The target is a bacterial YgiT-type zinc finger domain-containing protein.

Target sequence: MKCMSCKYGEMEEAKTTYFAQLNDCYVIIENVPCMKCSQCGDEFLKSSAAEKIDDILDGIEKIASKIYILDYATAA

Starting nanobody, numbered sequentially along the chain: QVQLQESGGGLVQPGGSLRLSCAASGTYFNILDMGWYRQAPGKERELVASITGGNIFAYAESVEGRFTISRDNVKNTLYLQMNSLKPEDTAMYYCRDSDTGSWGQGTQVTVSS

Computed backbone of the complex, before any changes:
């Protein structure tokens, strides 16, 4: 599969760590499935995964924690 | 605190192109996690494309190869280049900032002969 960004690299299945800095806290989501370009390093998520991440971030409630570390597979 | 203003929508014939812009302003920490959603009448809102940091992308399967998301960090502006437009792309398009959960008011794209 050809990289959509550089158009030269092969895409490889990978896991990535998503980092978000919200106003009130930091969120780290580990083990996000993606395709990574072997040449330029750009990563591509399925749109469903990106939507799930947006939903996770929207669902973060203010609680005592300043830092949230979540696993993509088990996060709601 | 973050204000998002979309522009660039309009009426276009099938096969045409449009470039959407989303200007971000106001008090914000960063704009690294942004994307475009769309909602057609009678359908649920769906993610069209997103860019996170400088190198993490997502595209809906229906737009792969036709749409390109990009960002100008100097102007704090998110773009969506939409080529080879189809009637199925007709929708209200919304800019979203994932860091703050903010939405723009939307810009209408209509693809019709």
């Amino acid at each position: 599969m050809k990289c959509m960004s550089c158009k030269y690299g092969e895409m490889e299945e990978a896991k990535t760590t998503y980092f978000a800095q919200l106003n009130d806290c930091y969120v780290i989501i580990e083990n996000v499935p993606c395709m990574k370009c072997s040449q330029c390093g750009d990563e591509f998520l399925k749109s469903s995964a990106a939507e799930k991440i947006d939903d996770i971030l929207d669902g973060i409630e203010k609680i005592a924690s300043k830092i949230y570390i979540l696993d993509y597979a088990t996060a709601a | 605190q973050v204000q998002l203003q979309e522009s660039g929508g309009g009426l276009v014939q099938p096969g045409g192109s449009l470039r959407l812009s989303c200007a971000a302003s106001g008090t914000y920490f960063n704009i690294l996690d942004m994307g475009w959603y769309r909602q057609a009448p009678g359908k649920e809102r769906e993610l069209v494309a997103s860019i996170t940091g400088g190198n993490i992308f997502a595209y809906a399967e229906s737009v792969e190869g036709r749409f390109t998301i990009s960002r100008d960090n100097v102007k704090n502006t998110l773009y969506l280049q939409m080529n080879s437009l189809k009637p199925e792309d007709t929708a209200m398009y919304y800019c979203r900032d994932s860091d703050t959960g903010s939405w723009g008011q939307g810009t209408q794209v209509t693809v019709s002969s």

Every structure and outcome here is a computed prediction, and none has been measured.

The first variant is Gly101Lys, in the nanobody's CDR3, and its predicted binding is reduced. The glycine only grazes the target's Asp58. A lysine might seem a natural partner for that acid, but the model no longer places the binder reliably, perhaps because the loop needs glycine's small size or flexibility. The starting design remains the current lead.

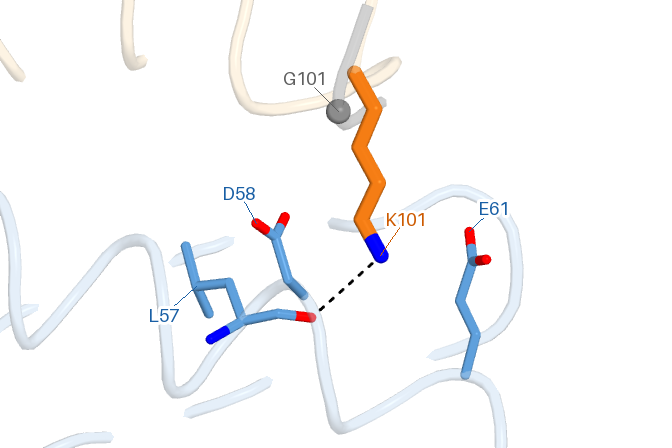
Gly101Lys beside the target's Leu57, Asp58 and Glu61, with the old side chain in gray, the new one in orange and target residues in blue. These views use one predicted model apiece and draw its polar contacts as dashes; the discussion ignores those that don't recur across predictions.

Phe57Tyr, in CDR2, leaves computed binding essentially unchanged. The phenylalanine rests against the target's Asp42 and Phe44, while its backbone hydrogen-bonds to those of Glu43 and Leu45, much as neighboring strands pair in a sheet. Tyrosine preserves all of this. Its hydroxyl finds no partner, and the lead keeps phenylalanine.

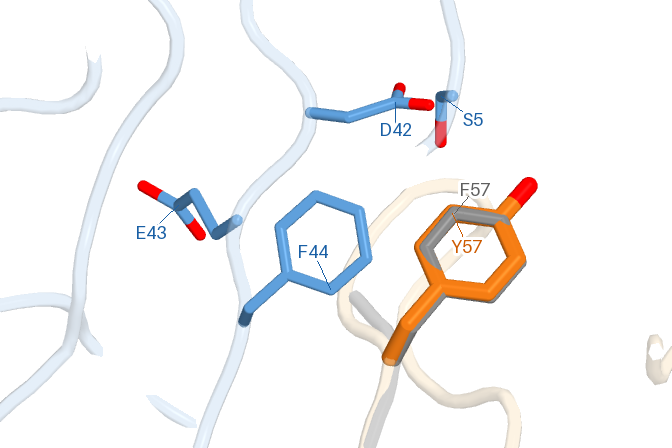
Phe57Tyr with the target's Ser5, Asp42, Glu43 and Phe44.

With Arg96Trp/Asp99Ser, both in CDR3, the modelled interface deteriorates sharply. Arg96 forms salt bridges to Asp54 and Asp58 on a target helix, whereas Asp99 merely brushes the stretch from Ala20 to Asn23. The variant has no dependable docked position. Replacing a positive charge with a bulky neutral ring beside those acids is the likelier cause, although the mutations are not tested separately.

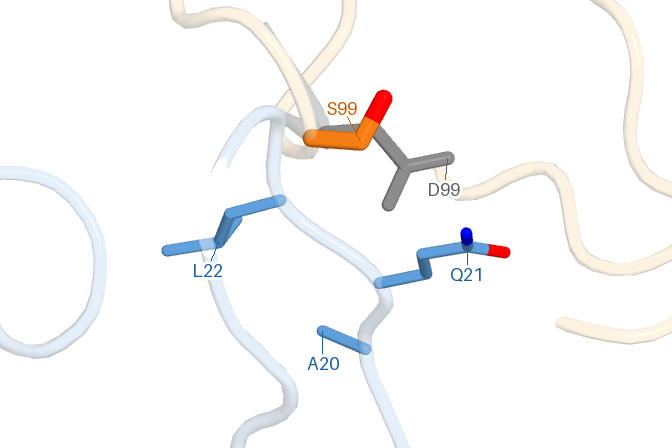
Asp99Ser with the target's Ala20, Gln21 and Leu22.

Thr52His/Ala58Leu scores far below the current lead. In the lead's CDR2, Thr52 sits against the target's Tyr18 and Ala58 against Leu45. Both replacements are larger, and the model cannot settle on a complex. Crowding is a plausible reason, but either mutation could be responsible.

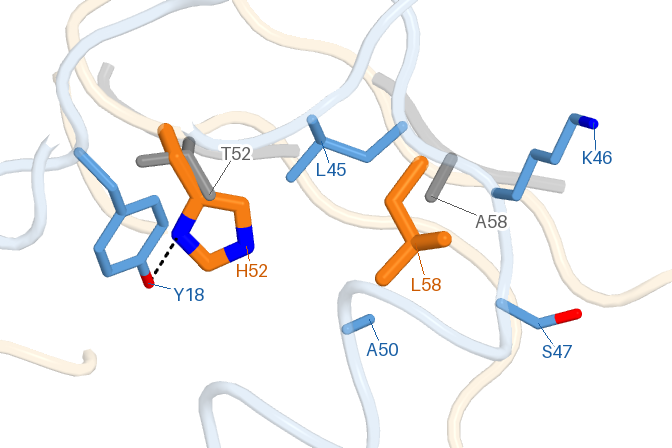
Thr52His/Ala58Leu with the target's Tyr18, Leu45, Lys46, Ser47 and Ala50.

Phe57Met makes the nanobody much less likely to bind, by the model. Methionine is still hydrophobic, but it offers the target's Asp42 and Phe44 a flexible chain in place of a flat ring, and the predicted docking becomes uncertain. Since tyrosine is tolerated, the ring may be what steadies this part of CDR2.

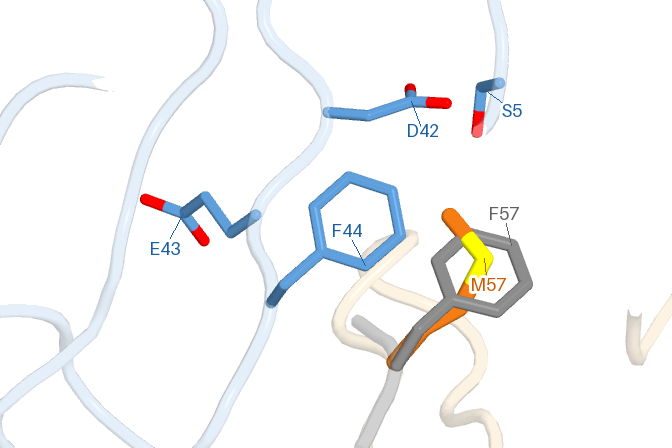
Phe57Met with the target's Ser5, Asp42, Glu43 and Phe44.

Computed binding goes down with Phe57Leu, though less steeply than with methionine. The branched side chain also yields no trustworthy arrangement against the target's Asp42 and Phe44. Taken together, the substitutions suggest that position 57 needs an aromatic face and that greasiness alone is not enough.

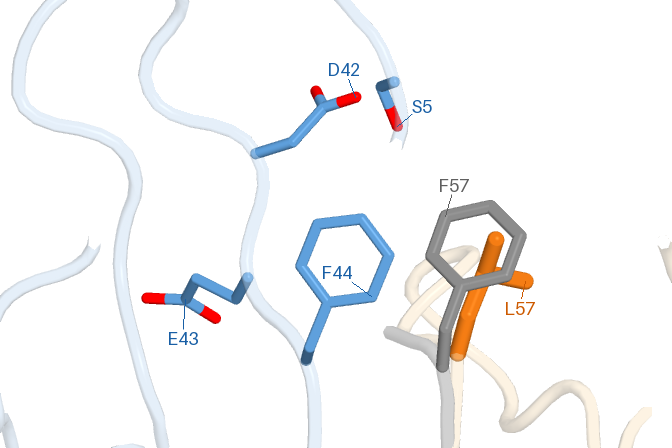
Phe57Leu with the target's Ser5, Asp42, Glu43 and Phe44.

Next comes Ile56Trp/Ser98Tyr, for which predicted binding falls a long way. Ile56 in CDR2 leans on the target's Leu45, and Ser98 in CDR3 hydrogen-bonds to Asp54. With large rings at both positions, the model loses track of where the binder sits. Each ring could disturb a close fit, and their effects cannot be separated.

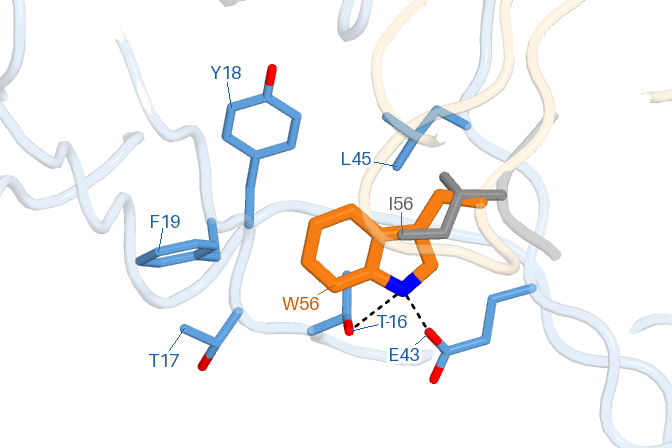
Ile56Trp with the target's Thr16, Thr17, Tyr18, Phe19, Glu43 and Leu45.

Ile56Phe/Ala58Leu also lands far below the current lead. The original residues both touch the target's Leu45, from either side of the binder's Phe57. Enlarging them leaves no well-defined complex, possibly because the extra bulk holds the paired backbones apart. Ala58Leu has now appeared in two heavily penalized variants, but never on its own.

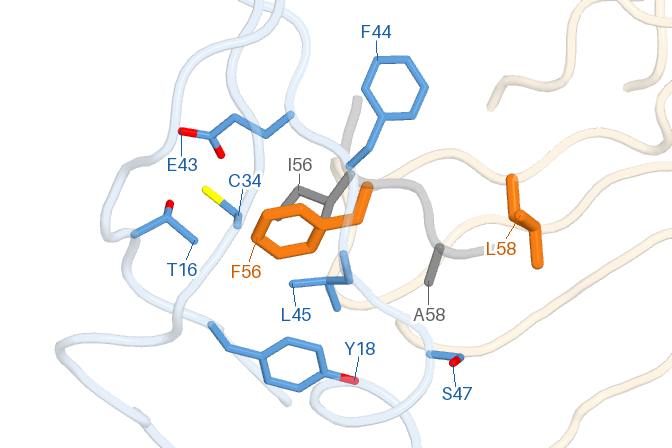
Ile56Phe/Ala58Leu with the target's Thr16, Tyr18, Cys34, Glu43, Phe44, Leu45 and Ser47.

For Asn55Tyr, the model sees no real difference in binding. This CDR2 asparagine lies against the target's Asp42 and makes a backbone hydrogen bond with Glu43. Tyrosine retains the bond and shifts its side-chain contact to Glu43. The position evidently has room for a ring, but the exchange is an even one and is not carried forward.

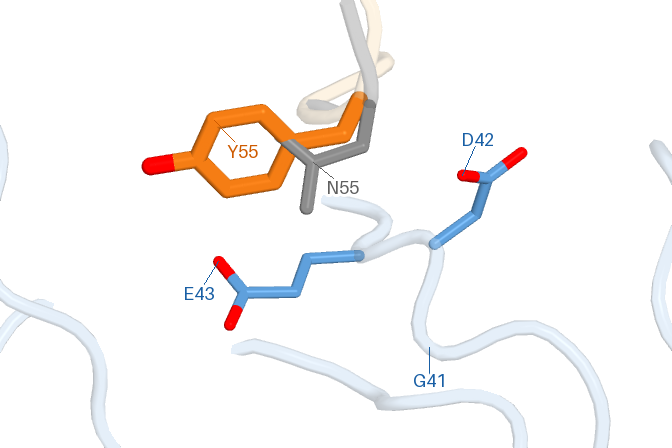
Asn55Tyr with the target's Gly41, Asp42 and Glu43.

Ile56His reduces predicted binding. It puts a polar ring where isoleucine makes a hydrophobic contact with the target's Leu45, and the binder's placement becomes doubtful. Every ring tried at position 56 has accompanied a decline, which suggests a preference for a compact aliphatic side chain, though only histidine is tested alone.

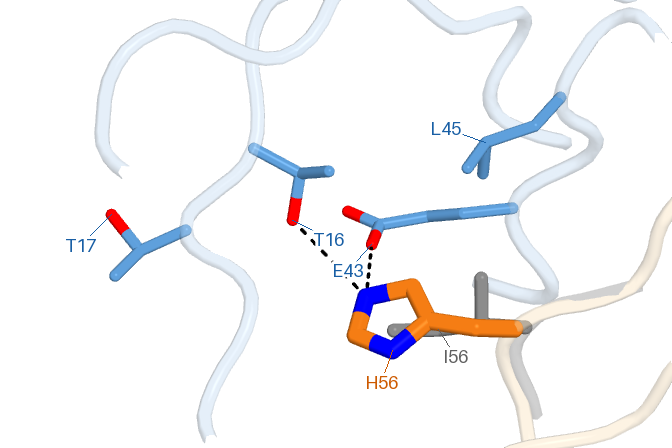
Ile56His with the target's Thr16, Thr17, Glu43 and Leu45.

Tyr59Leu scores about level with the current lead. The CDR2 tyrosine lies against the target's Met4, and leucine does the same. Hydrophobic contact seems sufficient here, without a ring or hydroxyl. The starting design is still the lead.

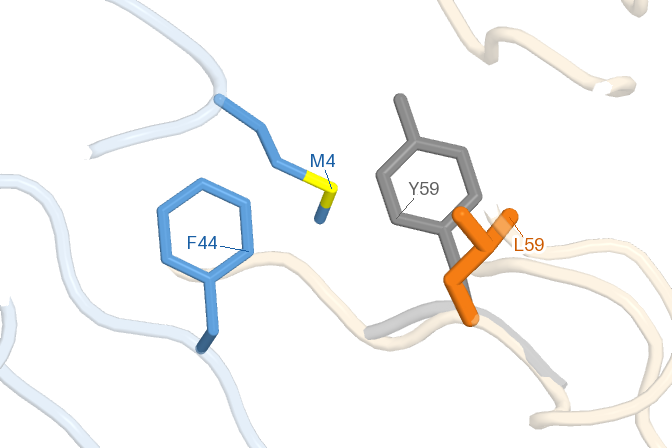
Tyr59Leu with the target's Met4 and Phe44.

Under Asp33Leu/Asn55Pro, the modelled interface deteriorates. Asp33, in CDR1, makes only glancing contact with the target's Tyr18, Phe19 and Ala20, while Asn55 pairs with the backbone of Glu43. The variant gives no reliable complex. Proline restricts the backbone and lacks an amide hydrogen, so it may distort that pairing, but the leucine could contribute too.

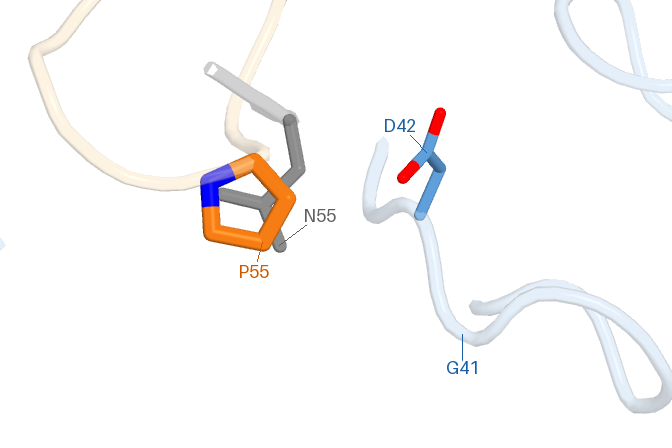
Asn55Pro with the target's Gly41 and Asp42.

Gly54Gln raises computed binding. The CDR2 glycine has no lasting contact with the target, whereas glutamine reaches across to hydrogen-bond with the backbone of Thr17 and Phe19. A side-chain amide suits exposed backbone because it can both donate and accept hydrogen bonds. Elsewhere, the binder's Asp33 now rests on the target's Tyr18, and its Tyr59 on Phe44. This variant becomes the current lead.

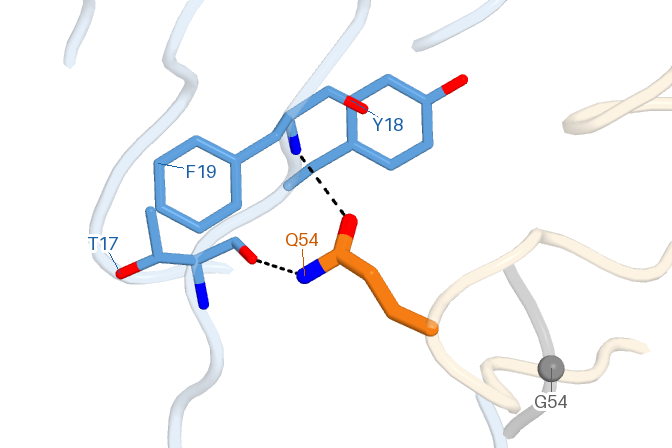
Gly54Gln with the target's Thr17, Tyr18 and Phe19, the old binder overlaid on the new pose.

Added to that lead, Asn55Arg/Asp99His improves predicted binding further. Asn55 by now only skims the target's Asp42 and Glu43; arginine forms a salt bridge with Asp42 and restores the backbone hydrogen bond to Glu43. Asp99 is similarly loose, while histidine hydrogen-bonds to the target's Tyr18 and nestles against Ala20 and Leu22. The binder does lose the contacts of Thr52 with Tyr18 and Tyr59 with Phe44.

Both mutations make the binder less negative, which may suit this acidic surface, but neither can be credited alone. The pair joins Gly54Gln in the current lead.

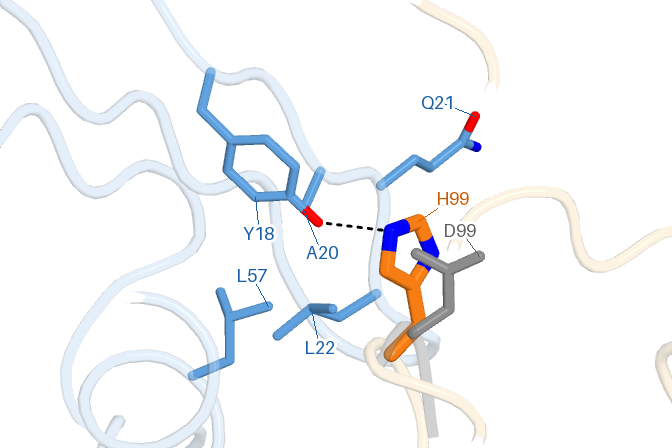
Asp99His with the target's Tyr18, Ala20, Gln21, Leu22 and Leu57.

Asp33Asn makes the nanobody more likely to bind, by the model. In the current lead, the aspartate touches the target's Tyr18 and hydrogen-bonds to it. Asparagine keeps that bond and adds one to the backbone of Phe19, plausibly because its amide can donate a hydrogen bond where a carboxylate cannot.

The surroundings shift as well. The binder's Thr52 and Ile56 settle against Tyr18 and Tyr59 regains Phe44, while His99 gives up its contacts with Tyr18, Ala20 and Leu22. The mutation is carried forward.

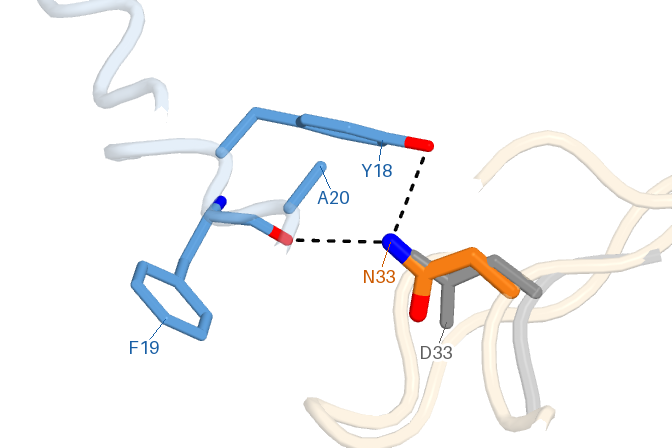
Asp33Asn with the target's Tyr18, Phe19 and Ala20.

With Gln54Thr, computed binding drops sharply. Glutamine bonds to the backbone of the target's Thr17 and Phe19 and lies against Tyr18 and Phe19, but threonine keeps no consistent contact. The binder's Ile56 also trades Tyr18 for Glu43. New hydrogen bonds, from Arg55 to the target's Cys40 backbone and from His99 to Asn23, do not compensate. Threonine is polar but, like the original glycine, appears too short to span the gap, so glutamine stays.

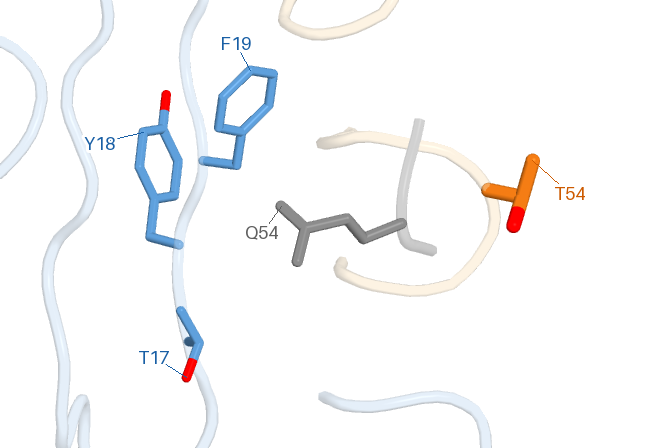
Gln54Thr with the target's Thr17, Tyr18 and Phe19.

The best design overall is therefore Asp33Asn/Gly54Gln/Asn55Arg/Asp99His. Its predicted binding is far above that of the starting nanobody, and the model is confident in its interface.

Final sequence: QVQLQESGGGLVQPGGSLRLSCAASGTYFNILNMGWYRQAPGKERELVASITGQRIFAYAESVEGRFTISRDNVKNTLYLQMNSLKPEDTAMYYCRDSHTGSWGQGTQVTVSS

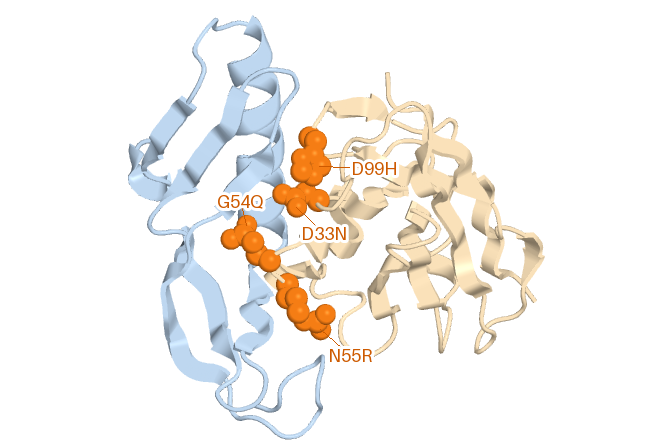
The whole final complex, with the target in pale blue, the binder in pale orange and the side chains that differ from the start as orange spheres.

The predictions favor a binder whose CDR2 runs alongside the target's strand from Asp42 to Leu45, backbone to backbone. Binder position 57 does best with an aromatic ring, either phenylalanine or tyrosine, flanked by the compact Ile56 and Ala58 against Leu45. Position 59 can meet the target's Met4 with tyrosine or leucine. Around the target's Thr17 to Phe19, the model prefers amides that reach the backbone: a long glutamine at binder position 54 and an asparagine at 33, with Thr52 resting on Tyr18.

The target's acids are matched by Arg55 at Asp42 and by Arg96 at Asp54 and Asp58. Arg55 arrives together with His99, which ends up bonded to the backbone of the target's Gln21. Ser98 and the framework's Tyr37 hydrogen-bond to Asp54, and the binder's Leu47 lies against the same helix, though these framework residues are never varied.

The predictions argue against a non-aromatic residue at 57, a short one at 54, histidine at 56 and lysine at 101. On the weaker evidence of paired mutations, they also discourage added bulk at 52, 56, 58 and 98, leucine at 33, proline at 55 and the loss of Arg96.